Interviewer: A tyrosine on a loop, near a set of largely hydrophobic strand residues, is the landmark of this site on a bacterial thioesterase.

The target sequence is: MQRIKIDLPQKFLFSTEISVRVYDVNFAGHLSNDSILSMVHEARILFLKNWGYSEVDTEGAGIIMFDAAIQYKSQGYHGDVLVFDVTVDNFIKTGCDFFFKITNKSNGKEIARAKTGIAFFDYEVNKLISVPEKFKSLIESLKK

The starting minibinder, of 89 residues, is: MIVPVIFPASDEREMLSLVRYLAAKLAGLPDPKAAFGYGGVIVALDLKDGVLTVSVYFEDGSSRKKSARYRDKDDLARKIARLVDELRS

Folding the sequences together gives this model.
């Protein structure tokens, strides 16, 4: 009930590394929950950038995150290098889910899992829109 | 002009904090737009000629919207919060 559980898709489409900086740890020296969410956001930006996209321009559409969930597994510390494995799944008409597996590079321990629900938005007409077909096709092609 | 919002508001307290931040940012921009997630809906804000329009998009694709005039950033924040609550209900 109170515990969040995230089931990860089997295939990840992208991987990147983000170091834990001194700004990312709390008073006790532990990677803070807010910092994990910020790093998840950075990993999504890097994912999009890898295919020439941004959060304001993914096939001409903006991306809005409407929810997020994090399942915490173990602690991170200043100086750790975290590996973010990223994939996309659960397409609906106007959005999809981004999934993140976060591991410590040095020992392979899982730090956290995250899922962010995103929707596509056209700021010119101020409306929610369908997932751009080219974006969906790209994701499908990467999973083959 | 788009003001990006990175994280959704998960409850009313977070929504009110976000709305105060957005009102301050939007009040100084020409014809600004912003959108954010809140409690499983998407809230879109459009400011033009002293008029705030709030649109709420539901997961099933339906939407509601309403407009109001605003005087300053504090009044803007109050109007956004009020209209979001009204349109979500």
């Amino acid at each position: 009930m109170q515990r969040i559980k995230i089931d990860l898709p089997q295939k990840f489409l992208f991987s990147t590394e983000i170091s834990v900086r001194v700004y990312d740890v709390n008073f006790a020296g532990h990677l803070s929950n807010d910092s994990i969410l910020s790093m998840v956001h950075e990993a999504r930006i890097l994912f999009l950038k890898n295919w020439g996209y941004s959060e304001v321009d993914t096939e001409g559409a903006g991306i809005i995150m409407f929810d997020a969930a994090i399942q915490y597994k173990s602690q991170g510390y200043h100086g750790d290098v975290l590996v973010f494995d990223v994939t996309v799944d659960n397409f609906i008409k106007t959005g999809c889910d981004f999934f993140f597996k976060i591991t410590n590079k040095s020992n392979g321990k899982e730090i956290a899992r995250a899922k962010t629900g995103i929707a596509f938005f056209d700021y010119e007409v101020n409306k929610l829109i369908s997932v751009p077909e080219k974006f969906k096709s790209l994701i499908e092609s990467l999973k083959k | 002009m788009i003001v990006p919002v990175i994280f959704p508001a998960s409850d009313e307290r977070e929504m009110l904090s976000l709305v105060r931040y957005l009102a301050a940012k939007l009040a100084g921009l020409p014809d600004p737009k912003a959108a954010f997630g809140y409690g499983g809906v998407i809230v879109a804000l459009d400011l033009k000629d002293g008029v705030l329009t709030v649109s709420v998009y539901f997961e099933d694709g339906s939407s509601r919207k309403k407009s109001a005039r605003y005087r300053d950033k504090d009044d803007l924040a109050r109007k956004i919060a009020r209209l979001v609550d009204e349109l979500r209900s």

What kind of evidence are we discussing?

Designer: Every structure and binding effect here comes from computation, with nothing measured. Each variant carries mutations in the binder and is compared with the parent, the best design up to that point.

Interviewer: Binder Phe7 sits in a loop, against target Leu37, Ser38 and Met65. How would you characterise the impact of p.Phe7Met on the bound state?

Designer: It is predicted to be essentially unaltered, so the parent stays. Methionine still reaches target Leu37 and Met65, though not Ser38, and some contacts shift elsewhere. A flexible hydrophobic chain seems an adequate substitute for the ring.

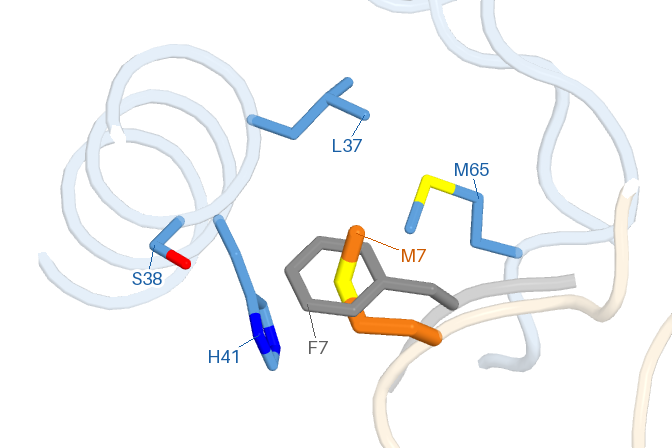
Here p.Phe7Met is shown with the old side chain gray, the new one orange, and target Leu37, Ser38, His41 and Met65 blue. Each close-up shows one of several predicted models, with close polar atoms joined by dashes; some don't hold up in repeat predictions, and the text doesn't count them.

Interviewer: Ala44, on the binder's second strand, rests on target Phe121. Is p.Ala44Val a stronger binder than the parent, or a weaker one?

Designer: A weaker one, by prediction. The variant has no reliable bound arrangement, so I can only infer that valine's extra methyl groups crowd a spot suited to alanine.

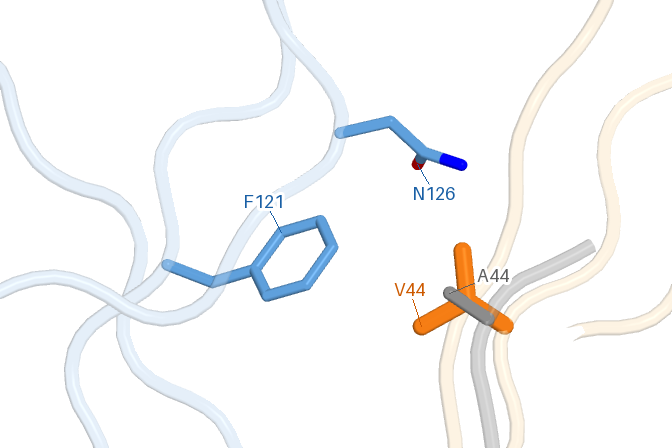
The p.Ala44Val mutation appears beside target Phe121 and Asn126.

Interviewer: Suppose p.Ala44Glu were built, changing that same contact with target Phe121. Would it beat the parent?

Designer: Probably not; it is expected to fall far short. Its placement is also uncertain. Glutamate brings both length and charge, probably a poor match for close quarters with an aromatic ring.

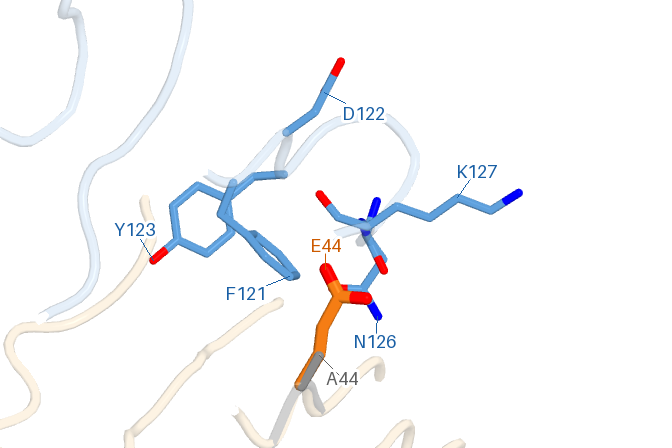
The p.Ala44Glu variant is overlaid on the parent's pose, near target Phe121, Asp122, Tyr123 and Asn126.

Interviewer: Binder Asp46, also on the second strand, only grazes target Asn126. What does p.Asp46Ser do to the bound state?

Designer: Its computed stability hardly changes, and the mutation is not kept. Serine grazes the same residue, while binder Lys33 trades packing against target Tyr123 for a hydrogen bond to the backbone of target Glu124. The carboxylate appears to contribute little in this parent.

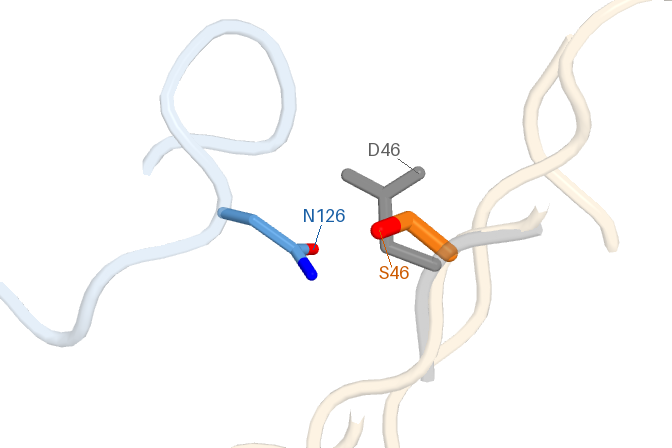
The p.Asp46Ser mutation is drawn with target Asn126.

Interviewer: Back to binder Phe7 and its contacts with target Leu37, Ser38 and Met65. Is p.Phe7Leu stronger or weaker?

Designer: Neither; it is modelled as binding about equally well. Leucine retains only target Leu37, which suggests that the ring's other contacts are dispensable.

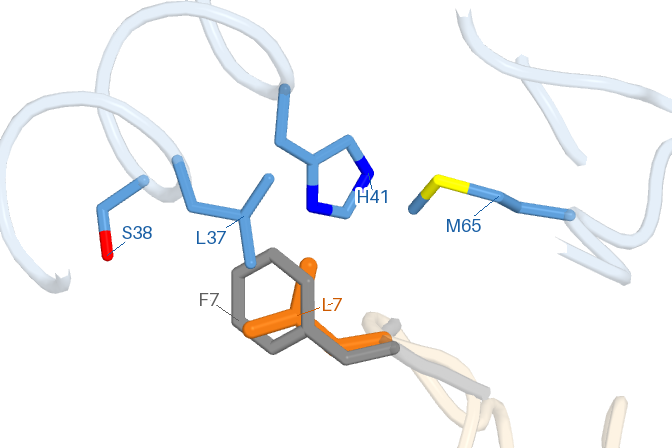
Target Leu37, Ser38, His41 and Met65 are shown around p.Phe7Leu.

Interviewer: Would p.Phe7Lys, putting a charge in place of that same ring, outdo the parent?

Designer: Probably not; the prediction has them even, so phenylalanine stays. Lysine merely brushes target Asp34 and Met65, and binder Pro8 and Ala35 lose some packing. Since methionine, leucine and lysine all serve, position 7 seems to carry little of the interface.

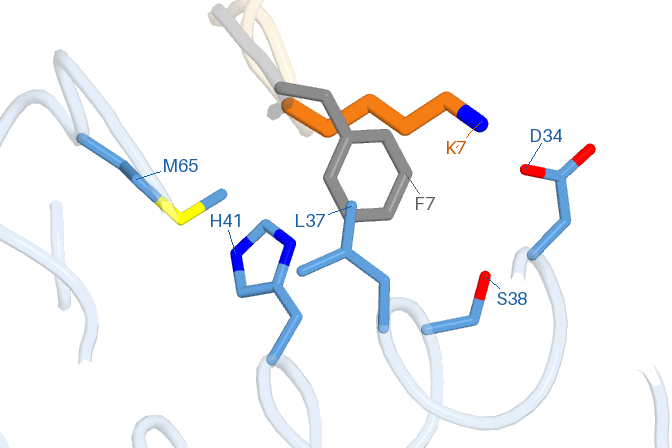
The p.Phe7Lys mutation appears with target Asp34, Leu37, Ser38, His41 and Met65.

Interviewer: Tyr57, on the binder's third strand, lies against target Phe121, Lys127 and Leu128 and hydrogen-bonds to the backbone of target Asn126. How does p.Tyr57Val affect the complex?

Designer: The complex is predicted to be stabilised, and this variant becomes the parent. Valine keeps only target Phe121 and Leu128, and binder Phe7 loosens from target Met65. However, binder Ile42 now reaches target Leu128, while target Asn126 gains packing from binder Ala44 and a hydrogen bond from binder Asp46. The smaller side chain plausibly lets the neighbouring strand settle closer, repaying the lost contacts.

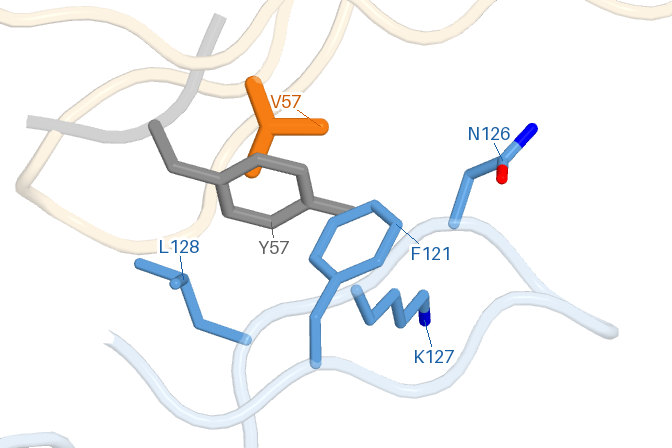
The p.Tyr57Val mutation is shown with target Phe121, Asn126, Lys127 and Leu128.

Interviewer: In this parent, Lys33 on the binder's first strand only skims target Tyr123. Does p.Lys33Ile make a stronger binder or a weaker one?

Designer: A weaker one, as modelled. Isoleucine does pack against target Tyr123, so the contacts don't explain the loss. A flexible, polar side chain may simply suit this position better.

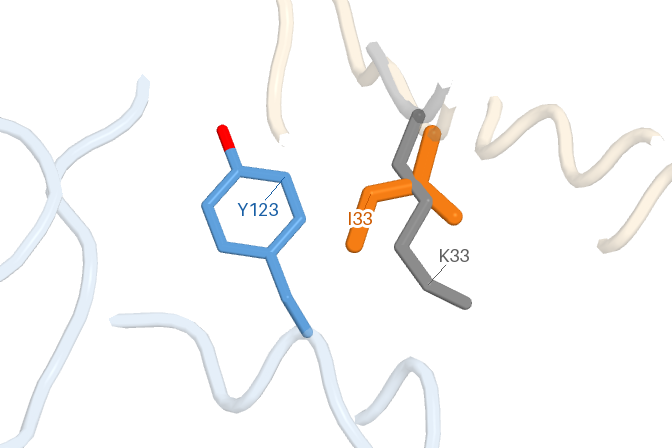
Target Tyr123 is drawn beside p.Lys33Ile.

Interviewer: Consider p.Ile2Tyr + p.Asp46Glu + p.Phe58Met. The binder's loop residue Ile2 contacts target Val56 and Tyr123, its Asp46 hydrogen-bonds to target Asn126, and its third-strand Phe58 brushes target Leu128. Would the combination beat the parent?

Designer: Probably not; predicted binding is far weaker. Binder Tyr2 and Met58 keep their predecessors' partners, but Glu46 finds no stable contact. Lengthening the acid may spoil the hydrogen bond's geometry, though no single mutation can be blamed.

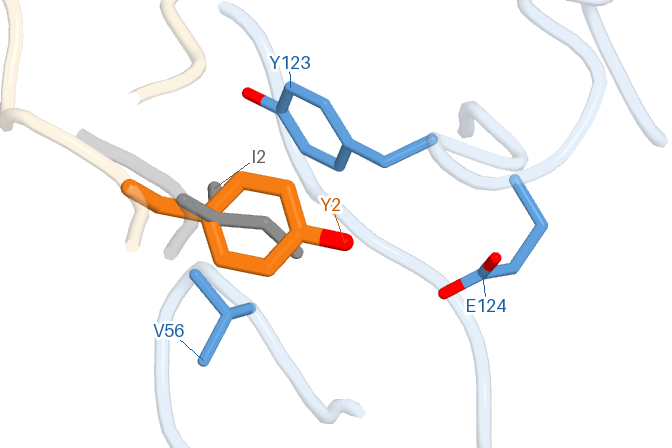
The p.Ile2Tyr mutation appears with target Val56, Tyr123 and Glu124.

Interviewer: Binder Pro4, in a loop, lightly touches target Val56, binder Lys33 skims target Tyr123, and binder Ala44 meets target Phe121 and Asn126. What is the impact of p.Pro4Glu + p.Lys33Tyr + p.Ala44Val?

Designer: The computed bound state is greatly destabilised, with no dependable pose to inspect. Valine at 44 is a suspect, given its effect on the starting design, but the other mutations may contribute.

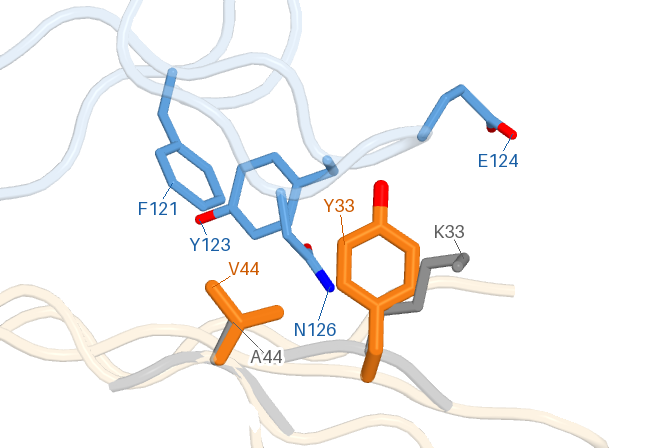
Both p.Lys33Tyr and p.Ala44Val are overlaid on the parent's pose, with target Phe121, Tyr123, Glu124 and Asn126.

Interviewer: Take p.Ala44Val alone in the Val57 parent, where the alanine touches target Phe121 and Asn126. Stronger or weaker?

Designer: Weaker again, in the prediction. Valine keeps both partners, but binder Asp46 loses its hydrogen bond to target Asn126. New hydrogen bonds from binder Lys33 to target Asn126 and the target Tyr123 backbone apparently fail to compensate. The branched side chain may prop the second strand away from the target.

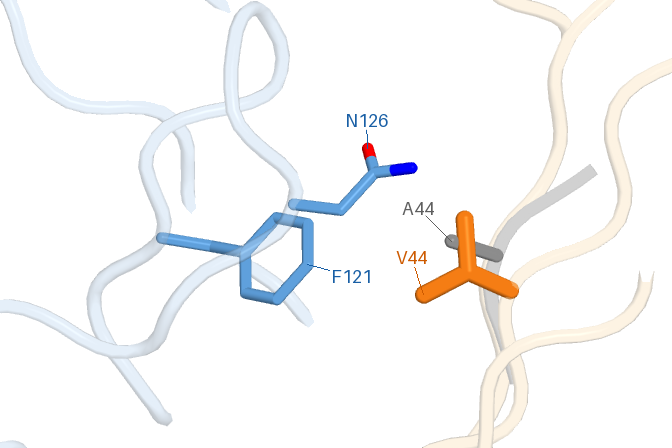
Target Phe121 and Asn126 are shown with p.Ala44Val.

Interviewer: Binder Pro8 is a loop residue lying along target Met65, Phe66 and Asp67. If p.Pro8Val were built, would it bind better than the parent?

Designer: Most likely, yes, according to the prediction, so Val8 joins Val57 in the parent. It touches the same target residues, leaving the gain unexplained by contacts. Replacing proline frees the backbone, which might help this version of the loop fit against the target strand.

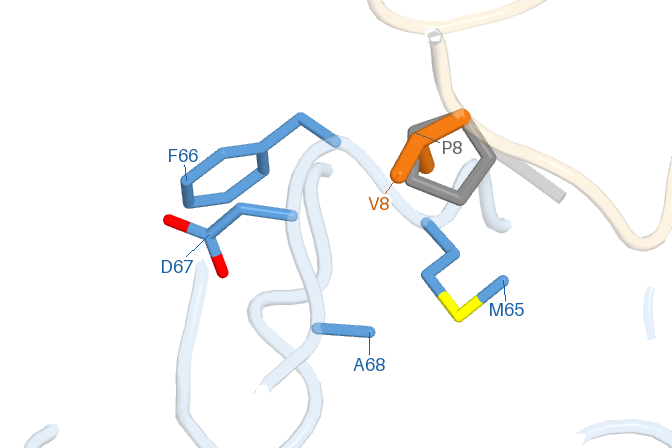
The p.Pro8Val mutation is drawn with target Met65, Phe66, Asp67 and Ala68.

Interviewer: Binder Ile2 contacts target Val56 and Tyr123. Further along the loop, Ile6 leans on target His41 and Phe7 now just grazes target Leu37 and Met65. How does the bound state respond to p.Ile2Met + p.Ile6Ala + p.Phe7Ile?

Designer: It is predicted to be strongly destabilised. Binder Met2 keeps target Tyr123 but loses Val56, binder Ala6 still meets target His41, and binder Ile7 skims target Met65. Reduced hydrophobic packing along the loop could be responsible, but the mutations' shares cannot be separated.

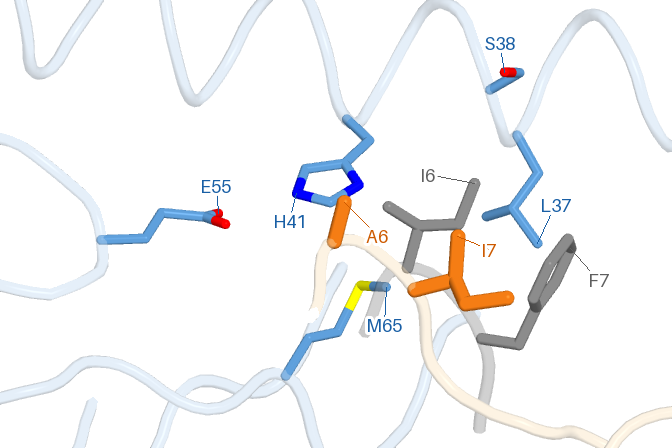
Both p.Ile6Ala and p.Phe7Ile appear with target Leu37, Ser38, His41, Glu55 and Met65.

Interviewer: Ile42, on the binder's second strand, nestles among target Ile64, Phe121 and Leu128. Which better describes p.Ile42Trp, stronger or weaker?

Designer: Far weaker, as computed, and its position on the target is unresolved. Tryptophan is hydrophobic too, but its broad, rigid rings are probably too large for the space isoleucine occupies.

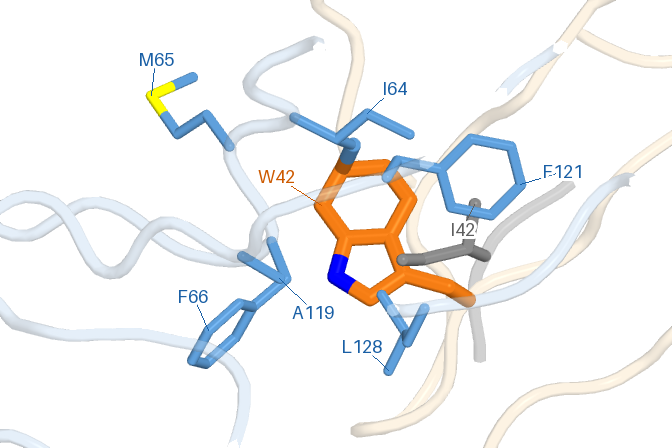
The p.Ile42Trp mutation is shown among target Ile64, Phe66, Ala119, Phe121 and Leu128.

Interviewer: Binder Val57 rests on target Leu128 in the current parent. Would p.Val57Leu come out ahead?

Designer: Probably not; it is expected to fall short. Leucine contacts target Asn126 and Lys127 instead. Binder Ile42 and Ala44 both lose target Phe121, although binder Ala35 gains it and binder Lys33 meets target Tyr123. As with tyrosine, a side chain longer than valine seems to disturb the second strand's seating.

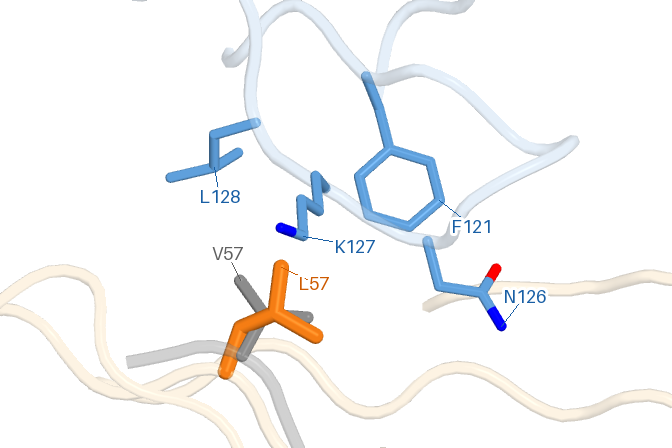
Target Phe121, Asn126, Lys127 and Leu128 are drawn around p.Val57Leu.

Interviewer: Ala35, on the binder's first strand, touches target Ile64 and Tyr123. How would you describe the effect of p.Ala35Phe?

Designer: The modelled complex is heavily destabilised. The ring keeps both partners and adds target Phe121, but binder Ala44 loses that residue and binder Ile42 loses target Leu128. It probably acts as a wedge, gaining contact at its neighbours' expense.

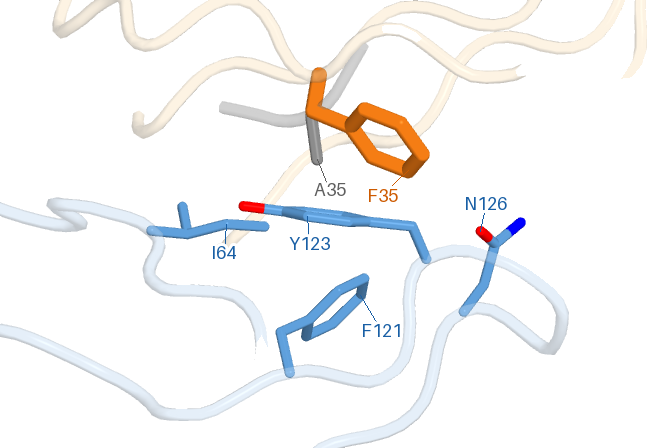
The p.Ala35Phe mutation appears with target Ile64, Phe121, Tyr123 and Asn126.

Interviewer: Binder Ile6 meets target His41, binder Ala35 meets target Ile64 and Tyr123, and binder Ala44 meets target Phe121 and Asn126. Is p.Ile6Leu + p.Ala35Tyr + p.Ala44His stronger or weaker than the parent?

Designer: Much weaker, by prediction, with no trustworthy bound structure. Enlarging both alanines is a plausible cause, consistent with the single mutations at those positions, though this variant isolates neither.

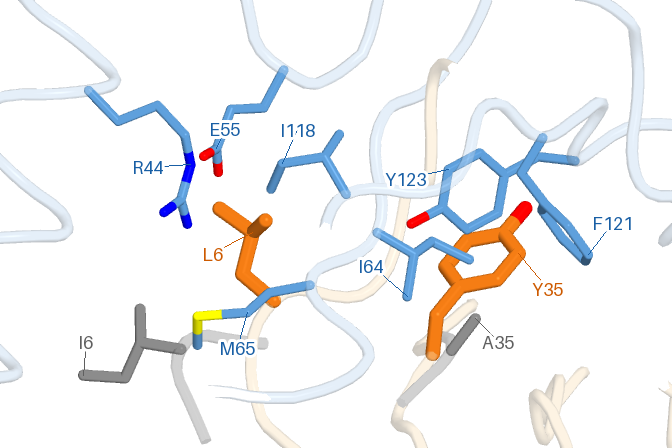
Both p.Ile6Leu and p.Ala35Tyr are overlaid on the parent's pose, with target residues including Ile64, Met65, Phe121 and Tyr123.

Interviewer: In the binder's loop, Ile6 leans on target His41, Phe7 grazes target Leu37 and Met65, and Val8 lies along target Met65, Phe66 and Asp67. Would p.Ile6Pro + p.Phe7Ser + p.Val8Pro beat the parent?

Designer: Most likely, yes; predicted binding improves, and all three mutations are kept. Binder Pro6 and Ser7 touch the target only lightly, while the restored Pro8 keeps valine's partners and adds target Ala68. Binder Gly37 forms a backbone-to-backbone hydrogen bond with target Met65, binder Ile42 gains target Phe66, and binder Lys33 packs against target Tyr123.

The loop may take a shape that lets the strands dock more snugly, but the credit belongs to the combination. Valine is preferred at position 8 in the earlier loop, so that choice may depend on its neighbours.

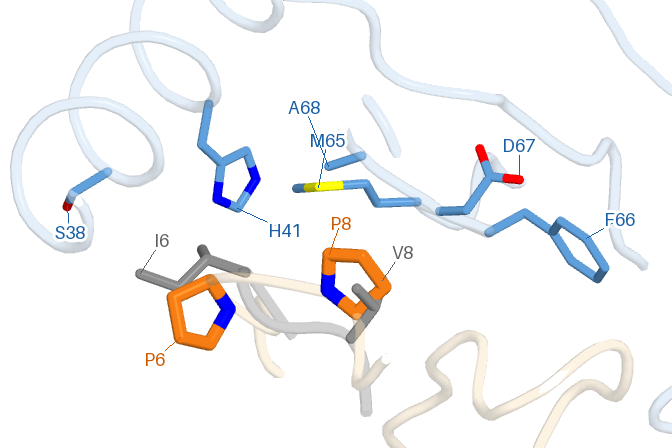
Both p.Val8Pro and p.Ile6Pro are shown with target Ser38, His41, Met65, Phe66, Asp67 and Ala68.

Interviewer: Which design comes out best overall?

Designer: That one, which is predicted to bind far better than the start and has a confidently modelled interface. With proline back at position 8, its net change is p.Ile6Pro + p.Phe7Ser + p.Tyr57Val.

Its sequence is: MIVPVPSPASDEREMLSLVRYLAAKLAGLPDPKAAFGYGGVIVALDLKDGVLTVSVVFEDGSSRKKSARYRDKDDLARKIARLVDELRS

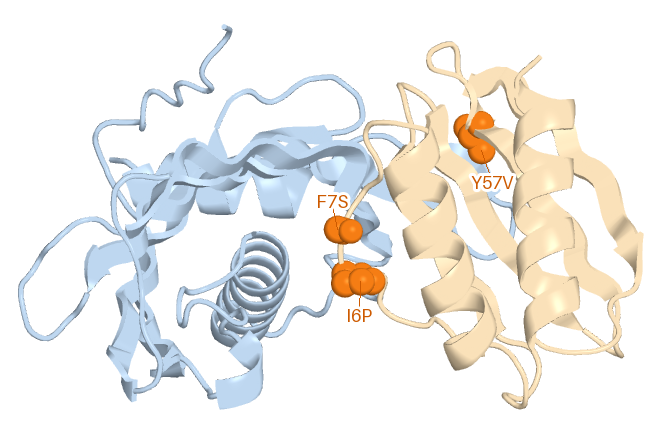
The whole final complex shows the target in pale blue and the binder in pale orange, with side chains that differ from the start as orange spheres.

Interviewer: So what does this target want from a binder?

Designer: The predictions favor compact side chains on the strands facing its hydrophobic patch. Binder Ile42 supplies a medium-sized aliphatic group to target Ile64, Phe66, Phe121 and Leu128. Around it, they favor alanine at binder position 35 against target Ile64 and Tyr123, alanine at 44 against target Phe121 and Asn126, and valine at 57 against target Phe121 and Leu128.

Hydrogen bonds complete the favored interface. Binder Asp46 and Ser55 offer short polar groups to target Asn126, binder Lys33 reaches the backbone of target Tyr123, and binder Gly37 pairs with the backbone of target Met65. In the binder's loop, hydrophobic Ile2 covers target Val56 and Tyr123, and Pro8, accompanied by Pro6 and Ser7, follows the target strand from Met65 to Ala68. Binder position 7 tolerates varied chemistry.

The predictions disfavor extra bulk at binder positions 35, 42, 44 and 57, glutamate at 44, and isoleucine in place of Lys33. They favor a close fit across the whole binding face over extra contacts from any one large side chain.